User: How can a nanobody grip a surface where acidic and basic side chains sit among small hydrophobic patches? My target is a VOC family protein from Alphaproteobacteria, possibly one domain of it.

Target sequence: MLGVALLKVPVTDIDHAVAFYEEALGLAARFVAAEYGWAQLDGASVAIALYVPGRGGGDRSPGGSVDFHLSHDRLDELLSTVRRAAPDAAIHDNDDGSRSLEFTDPDGNSIKVMQRG

Starting nanobody: QVQLVESGGGLVQAGGSLTLSCVASGRDFSSLSMGWFRQAPGKEREFVAAIYRLSGSTNYADSVKGRFTISRDDAKNTVYLQMNSLKPEETAVYYCAADVVYVVGRGTYTADYWGQGTQVTVSS

Co-folded model of the target and the binder:
Amino acid sequence: MLGVALLKVPVTDIDHAVAFYEEALGLAARFVAAEYGWAQLDGASVAIALYVPGRGGGDRSPGGSVDFHLSHDRLDELLSTVRRAAPDAAIHDNDDGSRSLEFTDPDGNSIKVMQRG
Amino acid sequence: QVQLVESGGGLVQAGGSLTLSCVASGRDFSSLSMGWFRQAPGKEREFVAAIYRLSGSTNYADSVKGRFTISRDDAKNTVYLQMNSLKPEETAVYYCAADVVYVVGRGTYTADYWGQGTQVTVSS
């Protein structure tokens, strides 16, 4: 049976990005290898990795849309935490009736958190 | 609701070392991201170092990397800044800070709680 082992986000500075995801989303680094341009975060249902392009973890440039969405039960509660680190964070009502919280990380990556249910 | 009290400042010769301490109270210390900022005469307050509550990760201003070390002792509710190889331009009031965060779009660190500051003077 196949599973998803981890999801990746390209970043420019591992220590800076680890701090951002901890403060904004409560994701704690399980493993940080800044010299190798890699970190793995716990706290979501699947491991999320941060990588610096070109060091073996991936080659995408930071600053675009991320190819996965997160989910959370209470976007309104999450928004106040996210806004401390990303003041432009906002909740959107989407065309299909769903809700999402959207914000930008320090490298310009667009992060989306869908309301669960 | 967070009180921060710095100590350890003083006069030191260039090339010397100092350790700053900051005791926090009023909230569970393990729930606080802690940091140090400084303000030199005639300049704006600037970020020096941060240590984060969950990962224990640290961030430093480029000007102090390799010479300064931030650490914390949760049993004593204390954050430390070890400053080595001090330069005269590092003369400033050093502030302990709590709930330190990097703010996207502003490109800088902020904090919700501040100590009164401790003077560090580096003579040539």

Expert: It has to cover the nonpolar patches while leaving charged groups a partner or access to water. In the starting model, binder CDR2 meets the target helix bearing E22 and E23, while CDR3 reaches target F20, R84, A85 and P106. All structures and binding effects here come from generating and evaluating computer models, not from measurement.

User: Each round modifies the best design so far, the incumbent. The first is N59R/V104L. Binder N59 grazes target D15, H16 and A19. Binder V104 rests against target F20, D105 and P106, with a backbone hydrogen bond to A85. Would predicted binding get stronger?

Expert: No, it is predicted to weaken sharply. No reliable pose emerges, so the new contacts are unknown. Leucine may crowd the site, but either change could be responsible.

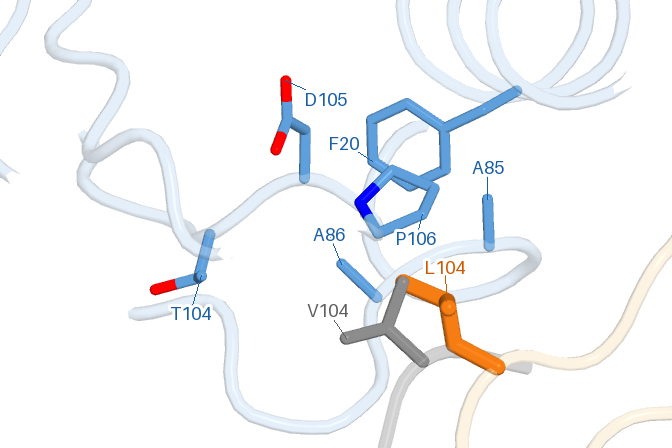
V104L is shown near target F20, A85 and P106, with the old side chain gray, the new one orange and target residues blue. Only one of the repeated predictions is pictured each time, with dashes for its possible hydrogen bonds; the text counts only contacts that most of the models share.

User: Characterise L54R/V104P. Binder L54 in CDR2 lies against target E22, G26 and A28, with a backbone hydrogen bond to E22. Binder V104 bonds to the target's A85 backbone.

Expert: Severely impaired binding is predicted, with no dependable placement. Proline lacks a backbone NH, which could cost the A85 bond, though arginine's effect cannot be separated.

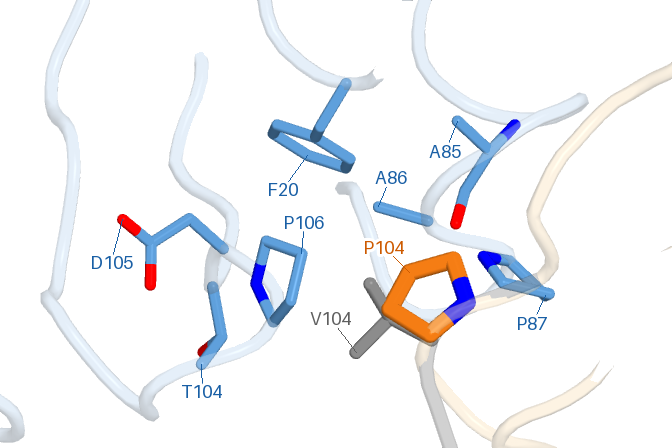
V104P is overlaid on the earlier pose beside target F20, A85 and P106.

User: How does L54R/Y102R compare with the incumbent? Besides the leucine by target E22, it replaces binder Y102, which leans on target H16 and P106.

Expert: Its predicted affinity falls far short, and its pose is uncertain. Flexible, charged arginines may be poor substitutes for two packing side chains.

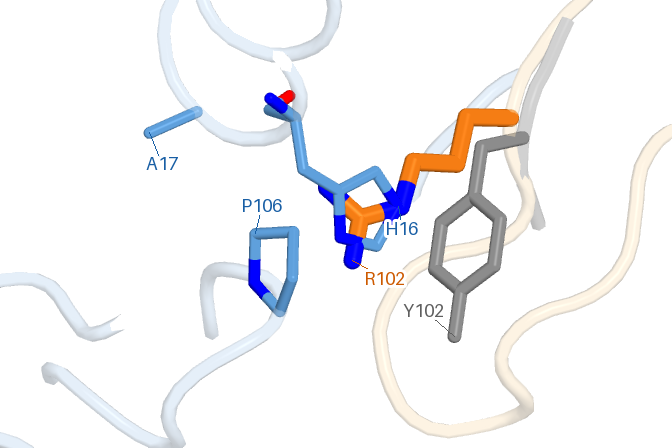
Y102R is overlaid on the earlier pose near target H16 and P106.

User: Is V103T/V104I an improvement or a regression? These CDR3 valines contact target P87 and the F20 patch, respectively.

Expert: A large predicted regression, without a trustworthy pose. Added polarity beside target P87 or added bulk beside F20 could explain it.

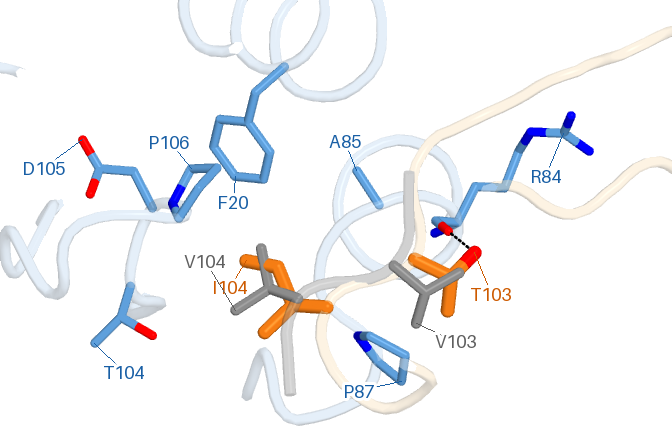
V103T/V104I is shown with target F20, A85, P87 and P106.

User: Would S57P/Y102N strengthen binding? Binder S57 in CDR2 only brushes target V18 and V32, while binder Y102 covers target H16 and P106.

Expert: No, modelled binding is much weaker and the complex is unresolved. Asparagine offers less packing surface than tyrosine, and proline may distort CDR2.

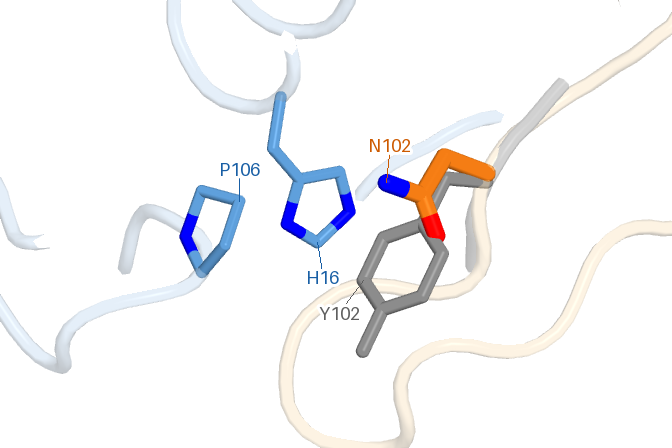
Y102N is superimposed on the earlier pose beside target H16 and P106.

User: Describe the outcome of N59Y/V101L. Binder N59 sits loosely by target D15, and binder V101 in CDR3 fits against target R84 and A85.

Expert: Predicted binding is greatly impaired, with no clear docking arrangement. Both side chains grow, so crowding is plausible at either position.

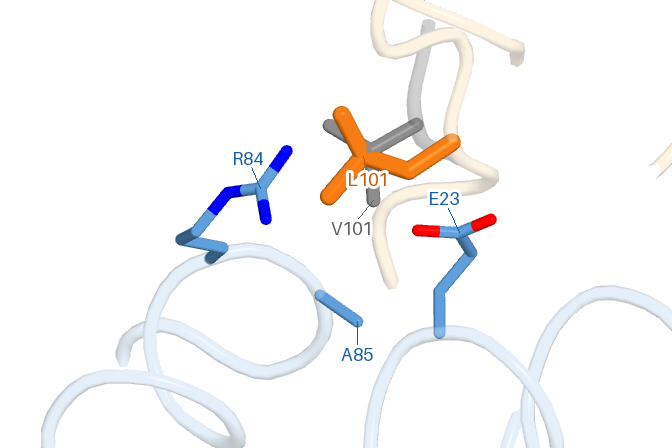
V101L is shown among target E23, R84 and A85.

User: How does S33Y/V103W compare? Binder S33 in CDR1 hydrogen-bonds to target E23, and binder V103 touches target P87.

Expert: It falls far below the incumbent in the predictions and finds no convincing pose. The large rings may not fit, and tyrosine is unlikely to put its hydroxyl where serine does.

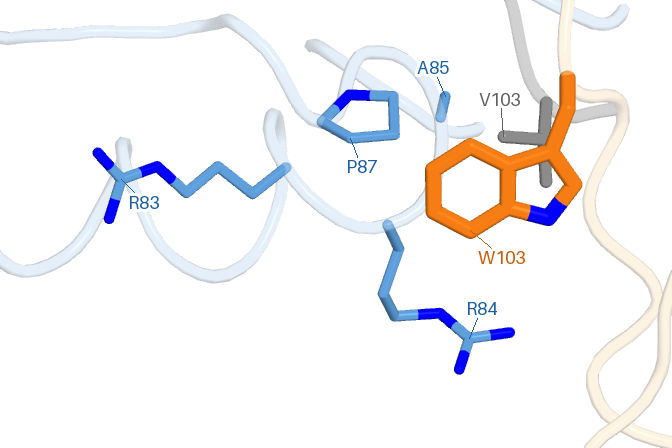
V103W is overlaid on the earlier pose near target R84, A85 and P87.

User: Is V104A/G105P an improvement or a regression? Binder V104 occupies the target's F20 patch, while its CDR3 neighbour G105 makes no lasting contact.

Expert: A predicted improvement, and it becomes the incumbent. Binder A104 keeps valine's packing partners and backbone bond, while binder P105 skims target D105 and P106. Target H16 gains a hydrogen bond from binder Y102 and packing from Y109, although binder Y52 loses its packing against target E23. Alanine may fit more easily and proline may steady the loop, but neither can be credited alone.

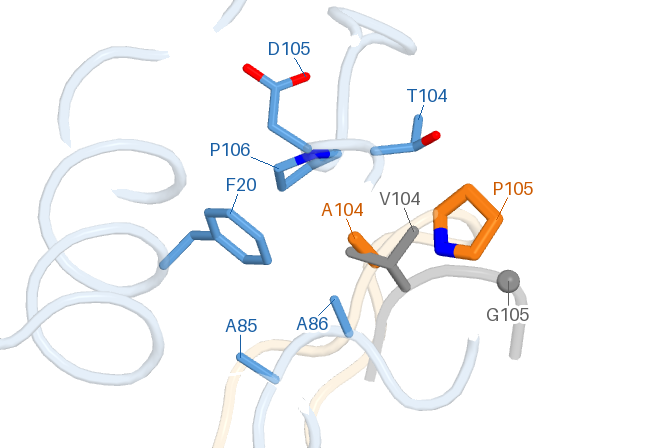
V104A/G105P is shown against target F20, A85, D105 and P106.

User: Would L54E/D99E make binding stronger? Binder L54 contacts target E22 and G26, and binder D99 in CDR3 now forms a salt bridge with target R84.

Expert: No, it is expected to weaken greatly, and no pose is credible. The glutamate at binder 54 may repel target E22, while the longer acid at 99 may misalign the salt bridge.

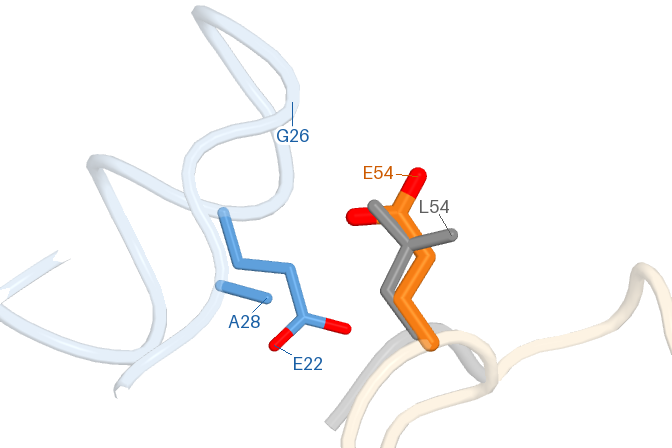
L54E is superimposed on the earlier pose by target E22, G26 and A28.

User: Characterise Y52F. This CDR2 tyrosine rests on target A19.

Expert: Greatly improved predicted binding, so the change is carried forward. Binder F52 still rests on target A19, and the contacts do not explain the gain. One possibility is that removing the hydroxyl avoids the cost of partly burying a polar group without a partner.

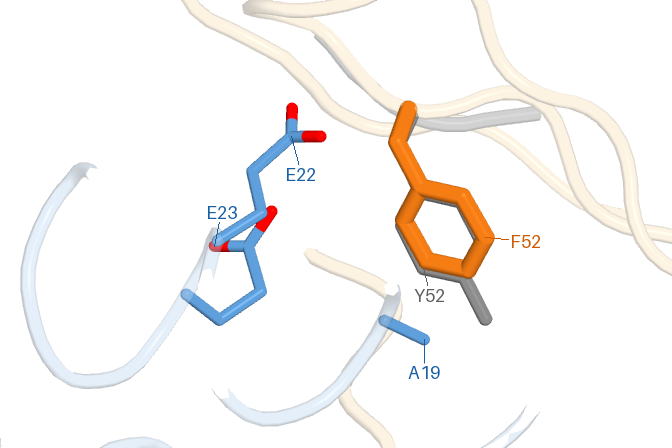
Y52F is shown beside target A19, E22 and E23.

User: How does S57V/T108G compare with that incumbent? Binder S57 lightly touches target V18 and A29, and binder T108 in CDR3 has no consistent target contact.

Expert: It outperforms the incumbent in the predictions and replaces it. Binder V57 packs against target V18, while binder G108 still lacks a steady contact. Binder D99 gains packing with target R84, and binder V103 loses it with target P87. The hydrophobic pairing of two valines is a plausible cause, though glycine could contribute through loop shape.

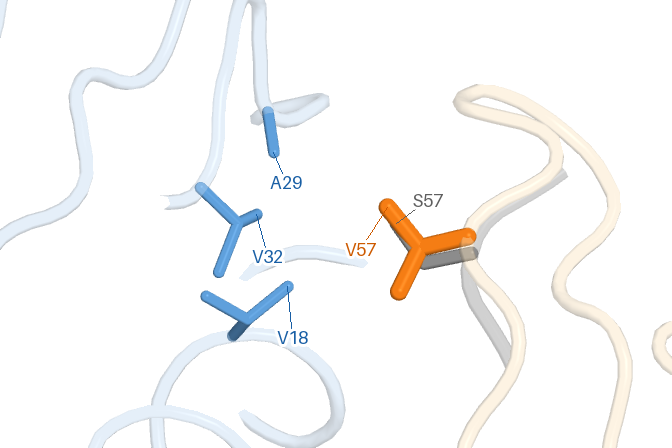
S57V is shown with target V18, A29 and V32.

User: Is L54Q/Y102A a step forward or back? Binder L54 lies on target E22 and G26. Binder Y102 hydrogen-bonds to target H16 and packs with it and P106.

Expert: A long step back in predicted binding, with no settled pose. Alanine removes both ring and hydroxyl, a likely cost, and glutamine may add to it.

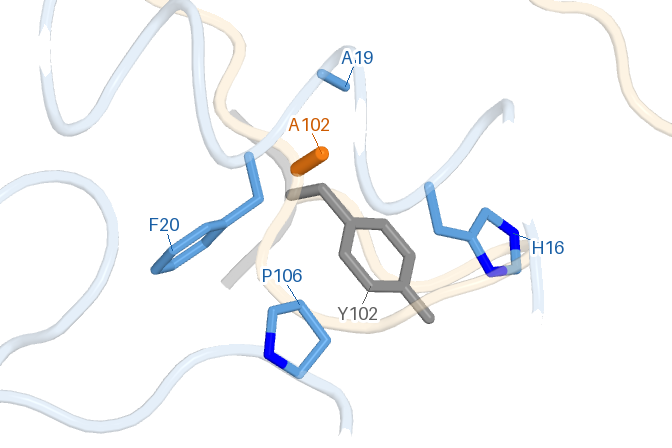
Y102A is overlaid on the earlier pose near target H16, A19 and P106.

User: Would Y102N/P105I bind more strongly? It replaces the binder's ring at target H16 and the proline that skims target D88, D105 and P106.

Expert: No, computed binding is far weaker and the placement is unreliable. The loop probably loses aromatic packing, and perhaps the rigidity proline supplies.

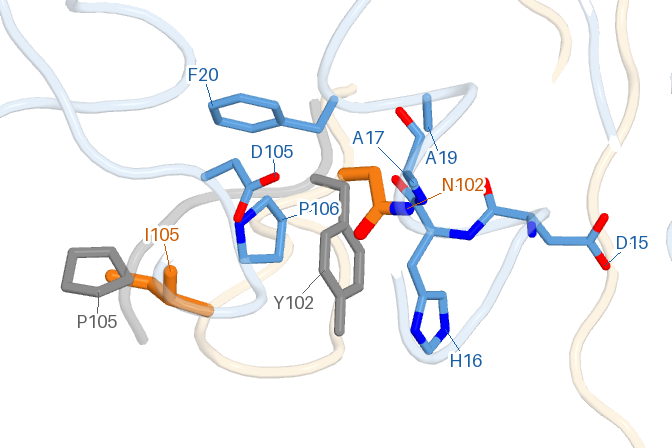
Y102N/P105I is superimposed on the earlier pose by target H16, D105 and P106.

User: What is the outcome of A104G/D112Y? Binder A104 sits against target F20, D105 and P106, while binder D112 in CDR3 now only grazes target R84.

Expert: Heavily impaired binding is predicted, with no well-defined complex. Glycine gives up the packing methyl and may loosen the loop, while tyrosine removes a negative charge near target R84. Either could matter.

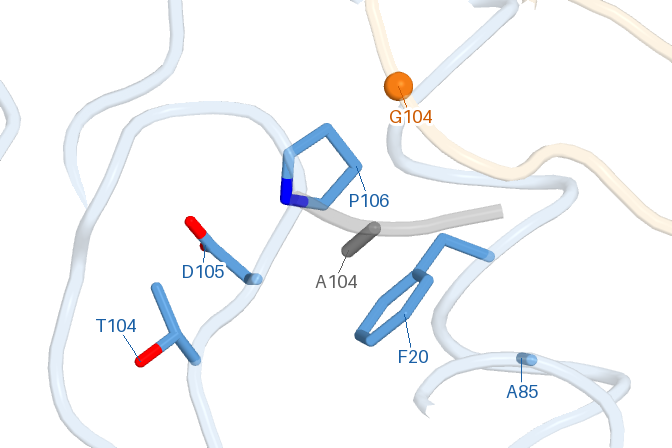
A104G is shown near target F20, A85 and P106.

User: How does S33G/D99S measure up? Binder S33 hydrogen-bonds to target E23, and binder D99 pairs with target R84.

Expert: Its predicted affinity is far below the incumbent's, and its orientation is uncertain. Removing a hydroxyl and a carboxylate probably leaves both target charges less well partnered.

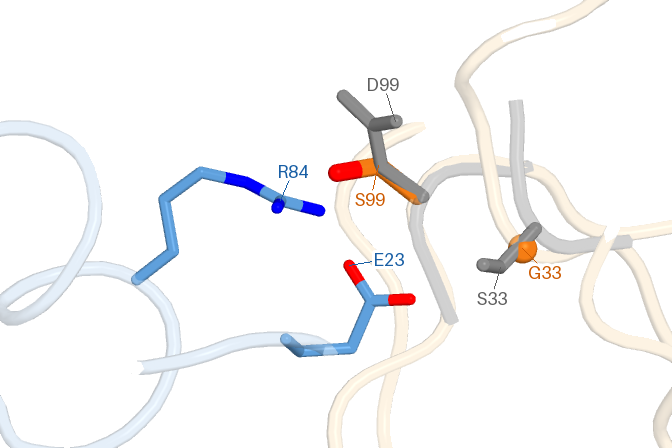
S33G/D99S is overlaid on the earlier pose with target E23 and R84.

User: Is Y102T alone an improvement or a regression? The binder's tyrosine spans target H16 and P106.

Expert: A major predicted regression, with no reliable pose. This isolates binder position 102. Threonine has a hydroxyl but presumably lacks the ring's reach and surface, consistent with the losses in rounds containing arginine, asparagine or alanine there.

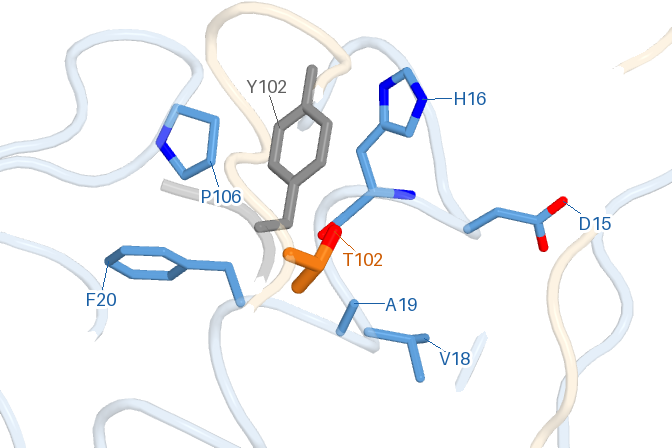
Y102T is superimposed on the earlier pose near target H16, F20 and P106.

User: Would A104I alone strengthen binding? The binder's alanine touches target F20, D105 and P106 and bonds to the A85 backbone.

Expert: No, it is predicted to weaken greatly. Isoleucine keeps the backbone bond and contacts with target F20 and P106, trading D105 for A86 and T104. Binder L54 and V103 even regain packing with target A28 and P87, respectively, so the contacts offer no clear explanation. A bulky side chain may strain the fit, which agrees with the earlier leucine and isoleucine rounds.

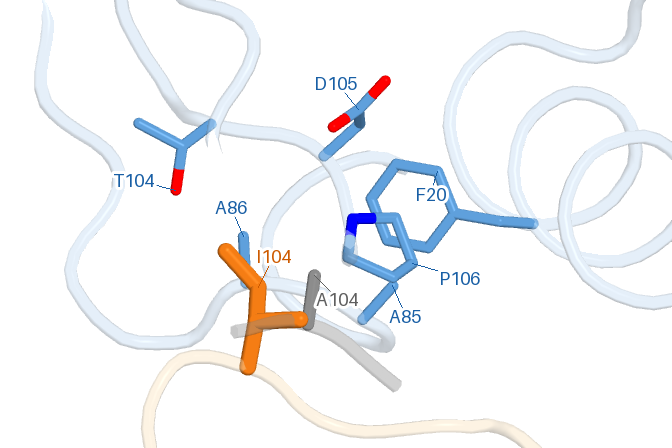
A104I is shown among target F20, A85, A86, T104 and P106.

User: Characterise L54Y/V57Y. Binder L54 packs with target E22 and G26 and has a backbone hydrogen bond to E22. Binder V57 meets target V18.

Expert: Impaired binding is predicted, though less severely than in the other losses. Binder Y57 hydrogen-bonds to target D15 and packs with D15, V18 and V32, and binder D112 regains a salt bridge to target R84. Binder Y54 keeps leucine's packing, but both it and R53 lose their backbone bonds to target E22. The rings may shift CDR2 enough to outweigh the added contacts.

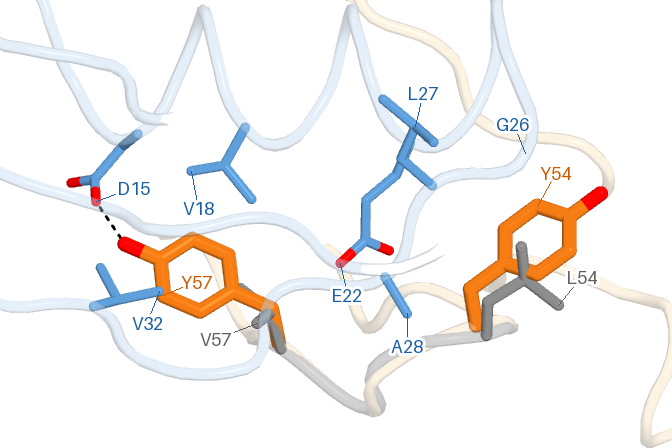
L54Y/V57Y is shown with target D15, V18, E22, G26 and V32.

User: Which design is best overall?

Expert: The one carrying Y52F/S57V/V104A/G105P/T108G. It is predicted to bind far better than the start, with a confidently modelled interface.

Final sequence: QVQLVESGGGLVQAGGSLTLSCVASGRDFSSLSMGWFRQAPGKEREFVAAIFRLSGVTNYADSVKGRFTISRDDAKNTVYLQMNSLKPEETAVYYCAADVVYVAPRGGYTADYWGQGTQVTVSS

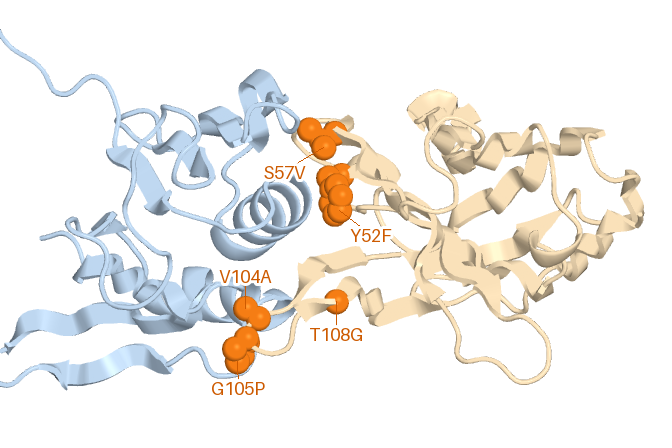
The final complex shows the target in pale blue and the binder in pale orange, with side chains that differ from the start as orange spheres.

User: What does this target want from a binder?

Expert: The predictions favor closely fitting nonpolar groups surrounded by partners for the target's charges. Single changes give the firmest evidence: phenylalanine over tyrosine at binder 52 against target A19, tyrosine over threonine at binder 102 against target H16 and P106, and alanine over isoleucine at binder 104, beside target F20 and backbone-bonded to A85. Binder V57, P105 and G108 are favored only as members of paired changes.

In the final model, target E22 holds the backbone of binder residues 53 to 55, and target E23 pairs with binder S33 and R53. Target R84 meets binder D99 and V101, and target D15 meets binder N59 and framework K65. The predictions favor preserving this network along with binder L54, although none of these positions is changed alone.

They argue against removing the ring at binder 102, adding bulk at 104, stripping partners from target E23 and R84, or gaining contacts at the expense of the backbone bonds to target E22.